The target is a bacterial nucleic acid-binding protein.

Target sequence: MSLFVLDTDTLTLWLRGHPRVCERIAAHDPSELCTTIVTIEEMLRGWYTQIRRAKSDLQIARAYASLQQTLQIAARLRVLAFDQAAIQRFNELRARKLRVGANDLKIAAIALENQAFLVTRNQSDFQQISDLALEDWSQ

Starting minibinder sequence: EKEFKNLEQAKEMYEKFVKKWKKKGKKMKEKGESTKQHEAHMTLFLGNIKFVIKLLEEEEAAQ

Backbone model:
Amino acid sequence: MSLFVLDTDTLTLWLRGHPRVCERIAAHDPSELCTTIVTIEEMLRGWYTQIRRAKSDLQIARAYASLQQTLQIAARLRVLAFDQAAIQRFNELRARKLRVGANDLKIAAIALENQAFLVTRNQSDFQQISDLALEDWSQ
Amino acid sequence: EKEFKNLEQAKEMYEKFVKKWKKKGKKMKEKGESTKQHEAHMTLFLGNIKFVIKLLEEEEAAQ
């Protein structure tokens, strides 16, 4: 059974109703789908920023609704930990000085430790990690 | 085509999946199978489509 880690961009596309992402998620068994705690952190940080910057009641309501939906997703979707083994792998990846952001390296490390496919739109960055299996569900 | 009718497409997708998921759940009950994981996945997936529909309706009303 294959495990698919949805990265931050992919999960955000799902939350926004991207048709292809929605169809691909619906086609997989629920036991095959997960995301990472790093993705949840990034999404929550984004909503907190939108709440702080909101200038209208509607903008406030939408930001809080998005925050609430993210929590619903985190409660029902399998969320992989950034544990000691993943941290150790992240440090190994970071030492390679790749042109990949720190949070993306954490997500890659988690996917590698779980022997999972990483579902991402950012093939060019993640291709630098040769043992990481990649898919793009937005195509 | 999909991009031009996102709200309509979202509503059609919702109704299509509601029928499909309920039909599968009924068959599982008839076989004596547990529906716990099926219902949890249905709740997550359909709940997200409902959220998308709500956002799209608010965007159209603001135009």

Every structure and outcome here reflects how a structure prediction model sees the interface, and none comes from an experiment.

The first trial changes the binder's phenylalanine 51 to tryptophan, which is predicted to destabilize the complex. Phe51, on the second helix, lies against target residues Leu15, Ala65, Ser66 and Gln69. With tryptophan there, the model cannot place the binder reliably, so we can only suspect that the larger ring fits poorly. The starting design remains the template, the best so far and the basis for the next substitution.

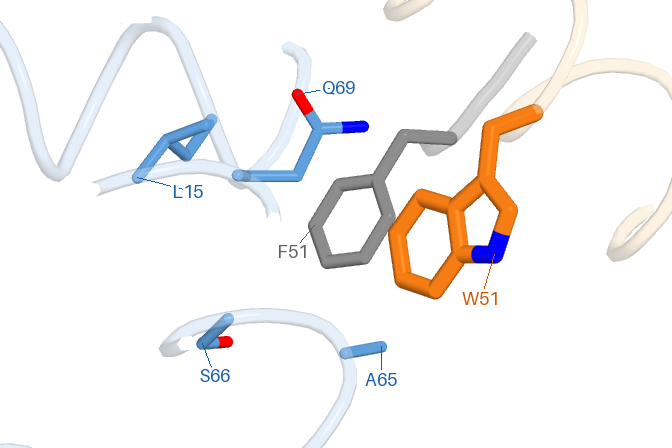
Phenylalanine 51 to tryptophan, with the old side chain in gray, the new one in orange and the target's Leu15, Ala65, Ser66 and Gln69 in blue. The close-ups each come from a single predicted structure, whose polar contacts are dashed; some don't hold up in repeat predictions, and the text doesn't count them.

Changing lysine 5 to methionine is predicted to stabilize the complex greatly. Lys5, in the binder's N-terminal loop, has no settled partner, whereas Met5 rests on the target's Gly17 and Pro19. Its neighbors engage too: Glu3 meets target His18 and forms a salt bridge with Arg121, and Phe4 reaches target Leu13. A flexible, nonpolar side chain probably anchors the loop where a charge would be costly to bury. This variant becomes the template.

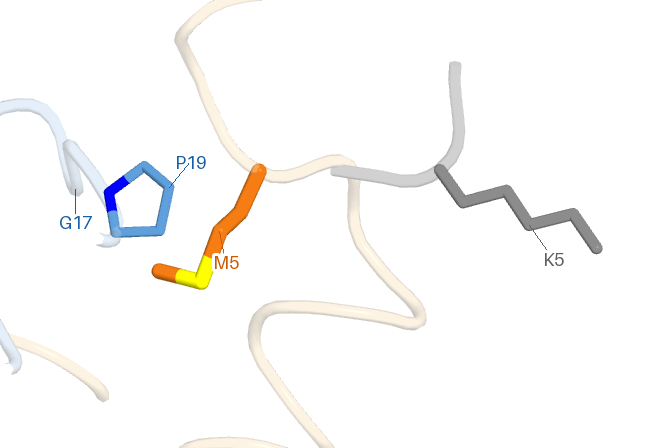
Lysine 5 to methionine beside target Gly17 and Pro19, with the old binder superimposed on the new pose.

The next trial combines tryptophan 21 to phenylalanine with leucine 55 to methionine, and the result is more likely to bind, by the model. On the first helix, Phe21 finds target Ala26, where Trp21 had no consistent contact. On the second, Met55 keeps leucine's contact with target Arg62 and adds a hydrogen bond to it through the binder's backbone. The binder's Phe45 also picks up target Trp14, while its Met13 loses target Glu23. Either substitution could be responsible, and both are carried forward.

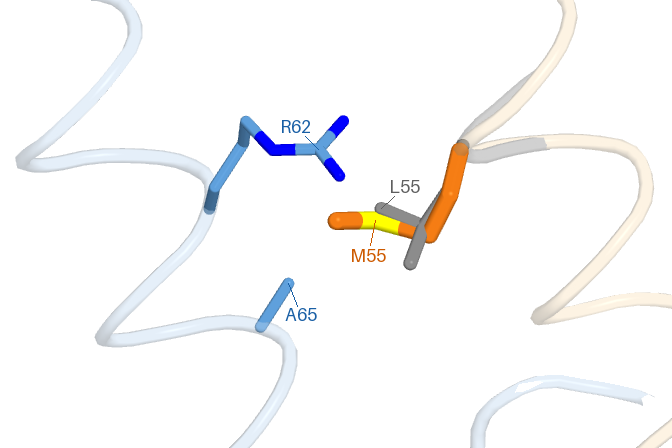
Leucine 55 to methionine, with target Arg62 and Ala65.

Phenylalanine 45 to valine, on the second helix, is predicted to stabilize the complex. The ring spanned the target's Trp14, Cys22, Ile25 and Ala26, and valine keeps only Ala26. The binder's Val52 also loses target Arg16. In exchange, binder Met13 regains target Glu23, Phe17 reaches target Cys22, and His41 hydrogen-bonds to the backbone of target Ile25. The smaller side chain may let its neighbors seat more closely. Val45 joins the template.

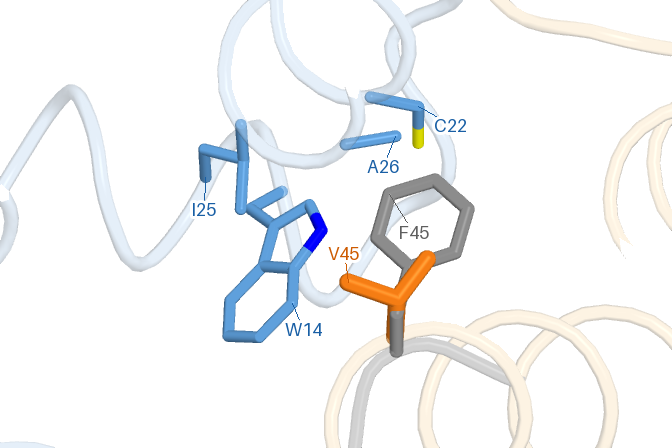
Phenylalanine 45 to valine among target Trp14, Cys22, Ile25 and Ala26.

With methionine 13 to isoleucine and phenylalanine 17 to valine together, the design is less likely to bind, by the model. The original first-helix pair covers target Pro19, Cys22, Glu23 and Ala26, but Ile13 only grazes Pro19, and Val17 only grazes Ala26. The binder also loses Lys16's salt bridge to target Glu23 and His41's packing against target Ile25, though its loop gains contact with target Gly17. These short, beta-branched side chains plausibly lack reach, but their effects cannot be separated. Neither is kept.

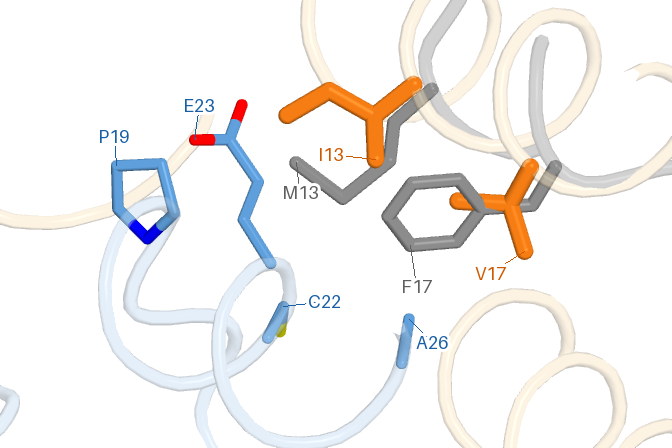
Methionine 13 to isoleucine and phenylalanine 17 to valine, facing target Pro19, Cys22, Glu23 and Ala26.

Glutamine 37 to aspartate leaves predicted stability about the same. Gln37, on the second helix, merely brushes target Pro30 and Ser31, and aspartate brushes Pro30 alone, so little seems to be at stake here. The distant salt bridge from binder Glu59 to target Arg62 disappears without evident cost. The template stays as it is.

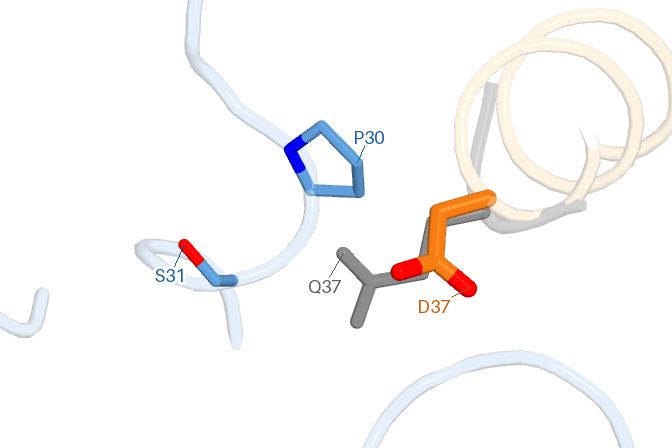
Glutamine 37 to aspartate near target Pro30 and Ser31.

After phenylalanine 4 to methionine, the binder is about as likely to bind, by the model. Phe4 lies against target Leu13, Arg16 and His18, while methionine retains only His18. The loop apparently does not depend on the ring's wider footprint, though the template keeps Phe4.

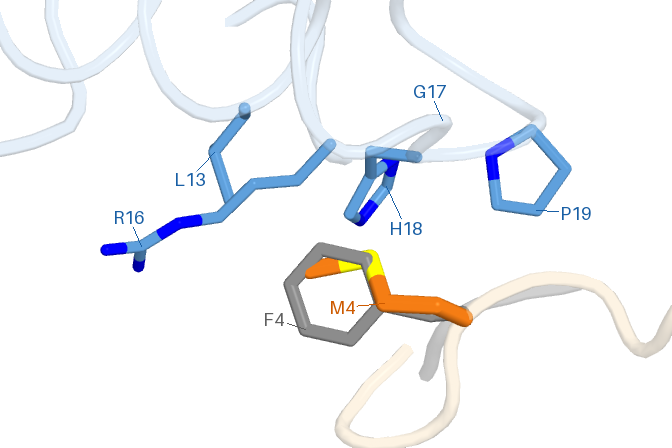
Phenylalanine 4 to methionine, with target Leu13, Arg16, Gly17, His18 and Pro19.

Phenylalanine 17 to leucine makes no appreciable difference to the prediction and is not adopted. Leucine holds on to target Ala26 but gives up Cys22 and Glu23, and binder Met5 gains a backbone hydrogen bond with target Gly17. An aromatic ring thus looks optional here, which suggests that the earlier double substitution suffered from losing Met13, from valine's shorter reach, or from both.

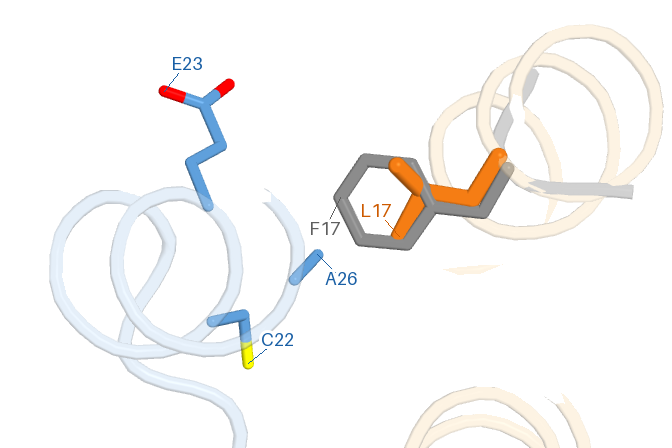
Phenylalanine 17 to leucine opposite target Cys22, Glu23 and Ala26.

Histidine 41 to tyrosine is predicted to be roughly neutral. His41, on the second helix, sits against target Ile25 and Pro30 and hydrogen-bonds to the backbones of Ile25 and His28. Tyrosine preserves all of this except the His28 bond, and extends to target Leu33. One polar ring seems able to stand in for another, and His41 remains.

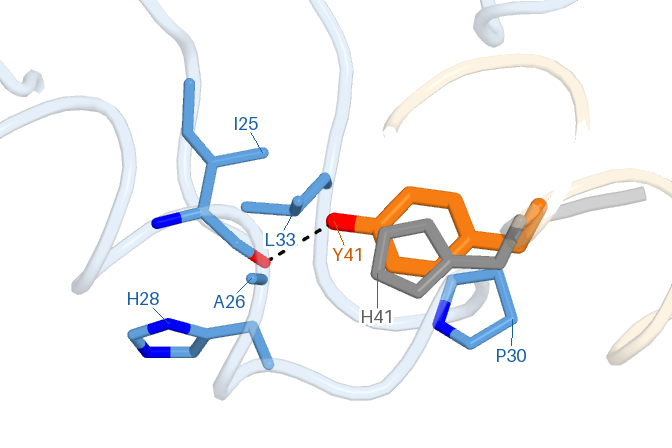
Histidine 41 to tyrosine among target Ile25, His28, Pro30 and Leu33.

Taking glutamine 37 to glutamate leaves the modelled likelihood of binding essentially unchanged. Glutamate settles more firmly on target Pro30 than glutamine does and no longer skims Ser31. Since neither acidic replacement matters much, the position looks peripheral, and the template retains glutamine.

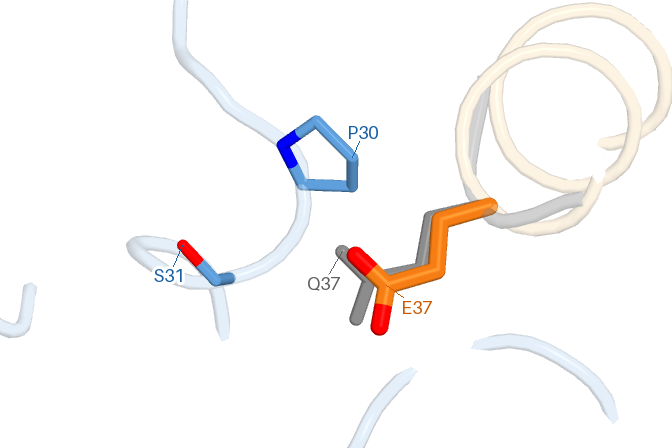
Glutamine 37 to glutamate beside target Pro30 and Ser31.

Histidine 41 to isoleucine is predicted to destabilize the complex and is set aside. Isoleucine still meets target Pro30, but loses the packing against Ile25 and the hydrogen bonds to the target backbone. Given that tyrosine is tolerated, a flat ring may reach into this site in a way that a short, branched side chain cannot.

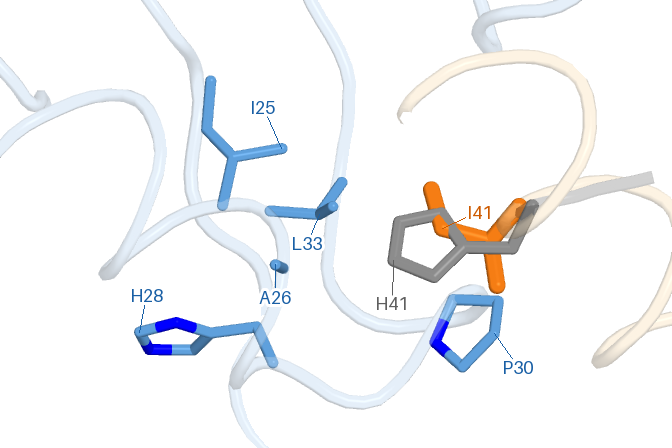
Histidine 41 to isoleucine, with target Ile25, His28, Pro30 and Leu33.

Pairing histidine 41 to methionine with asparagine 48 to tryptophan makes the design far less likely to bind, by the model. Met41, like isoleucine, keeps only target Pro30. Further along the helix, Trp48 preserves asparagine's contact with target Trp14 and the hydrogen bond to its backbone, and adds Gly17 and Cys22. Binder Met5 gains a backbone hydrogen bond with target Gly17, but Leu44 loses target Leu77. The bulky indole may shift the helix and compound the loss at position 41, although neither substitution is tested alone. Both are dropped.

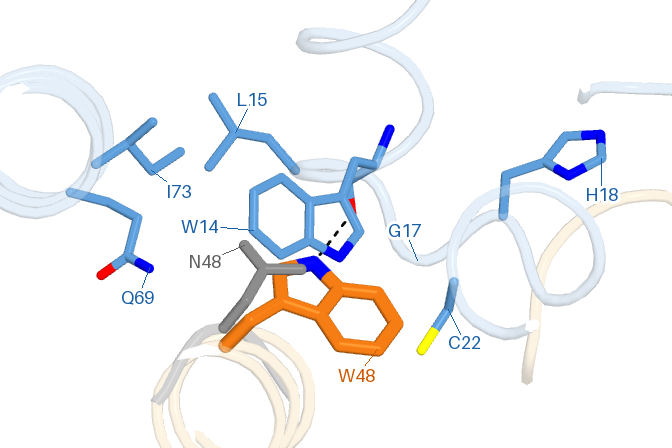
Asparagine 48 to tryptophan amid target residues including Trp14, Gly17, Cys22 and Gln69.

Histidine 41 to phenylalanine, together with phenylalanine 51 to glutamine, leaves predicted stability about level. Phe41 cannot make histidine's hydrogen bonds, yet contacts target Ile25, Pro30, Leu33 and Leu77. Gln51 gives up the old ring's packing and only skims target Ala65 and Gln69. Elsewhere, binder Lys20, Lys24 and Leu44 engage target Ala26, Asp29 and Gln72 respectively, while binder Thr43 and Val45 release target Arg76 and Ala26. This fits a preference for a ring at position 41, though a gain at one site could mask a loss at the other. The template is unchanged.

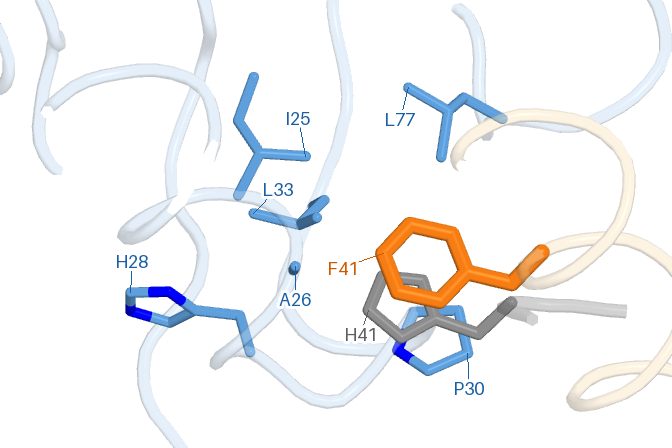
Histidine 41 to phenylalanine among target Ile25, Pro30, Leu33 and Leu77.

Shortening glutamate 59 to aspartate has no clear effect on predicted binding. Either acid forms a salt bridge from the second helix to target Arg62, so side-chain length appears unimportant. Binder Phe21 also recovers a contact with target Ala26 that had lapsed in the template. Glu59 stays.

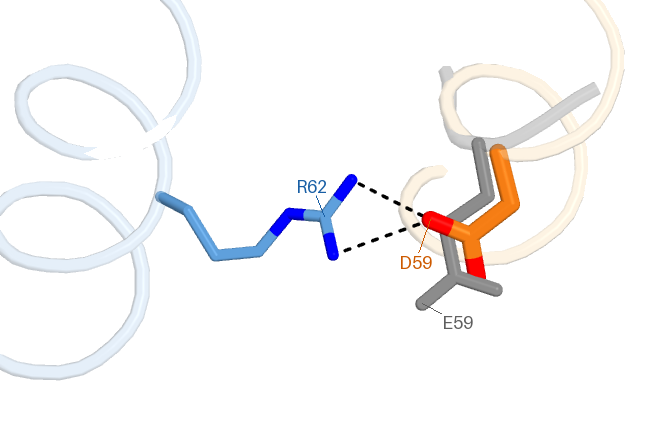
Glutamate 59 to aspartate next to target Arg62.

Glutamate 3 to lysine gives a design about as likely to bind, by the model, and is not kept. The charge reversal removes the hydrogen bond and packing with target His18 and the salt bridge to Arg121, and lysine finds no lasting partner. Binder Met13 also loses target Glu23. The loop may compensate by rearranging, since the backbone of its Lys2 now bonds to target Arg16 and its Phe4 reaches target Gly17 and Pro19.

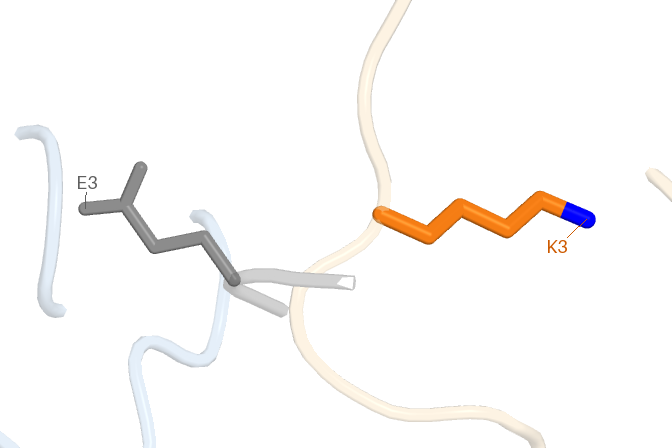
Glutamate 3 to lysine, with the old binder superimposed on the new pose and no target residue near enough to draw.

Glutamate 58 to tyrosine is predicted neither to stabilize nor to destabilize the complex appreciably. Glu58, late in the second helix, hardly reaches target Leu58 and Arg62, whereas tyrosine lies against both and against Ala61. Binder Val52 also regains target Arg16. The contacts do not explain why this extra packing brings no benefit, and the template stands.

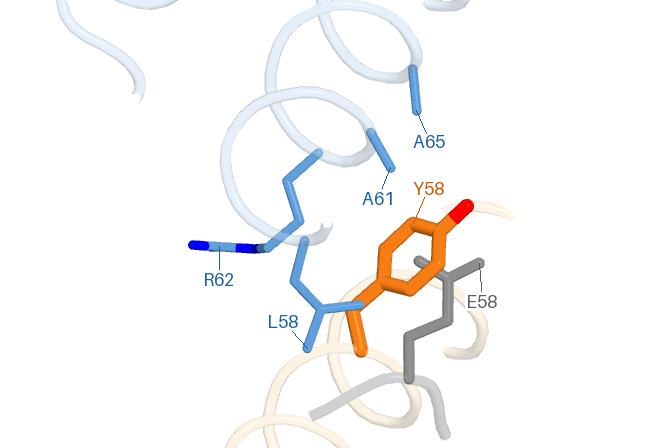
Binder glutamate 58 to tyrosine, with target Leu58, Ala61, Arg62 and Ala65.

The best design overall is the template from the fourth trial, carrying Met5, Phe21, Val45 and Met55. By the model, it is far more likely to bind than the starting design, and its interface is predicted with confidence.

Final sequence: EKEFMNLEQAKEMYEKFVKKFKKKGKKMKEKGESTKQHEAHMTLVLGNIKFVIKMLEEEEAAQ

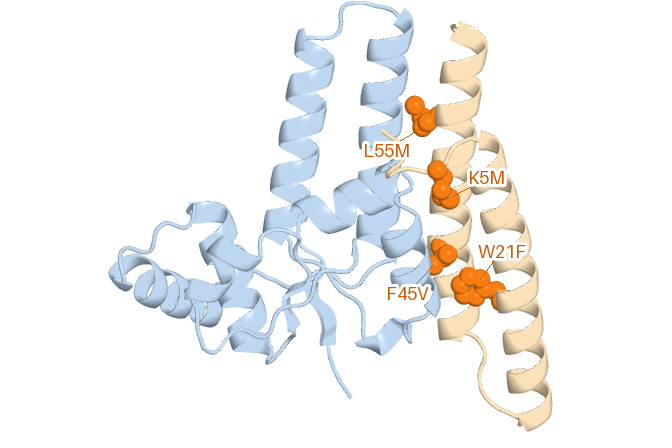
The whole final complex, with the target in pale blue, the binder in pale orange and the side chains that differ from the start as orange spheres.

Against this target, the predictions most clearly favor a nonpolar anchor, methionine, at binder position 5, over target Gly17 and Pro19. They also favor a small hydrophobic residue at 45, a ring at 41 that reaches target Ile25, and hydrophobic side chains with enough reach on the first helix: methionine at 13 and phenylalanine or leucine at 17. Binder Phe21 and Met55 are supported as a pair. The binder's Leu44, Asn48 and Phe51 complete the modelled core around target Trp14 and Leu15, with asparagine supplying a hydrogen bond to the target backbone, although Leu44 is never varied.

Binder positions 3, 4, 37, 58 and 59 accept the alternatives tried, even when contacts come and go. The predictions argue against lysine at 5, phenylalanine at 45, tryptophan at 51 and isoleucine at 41, against beta-branched residues at 13 and 17 together, and strongly against combining methionine at 41 with tryptophan at 48.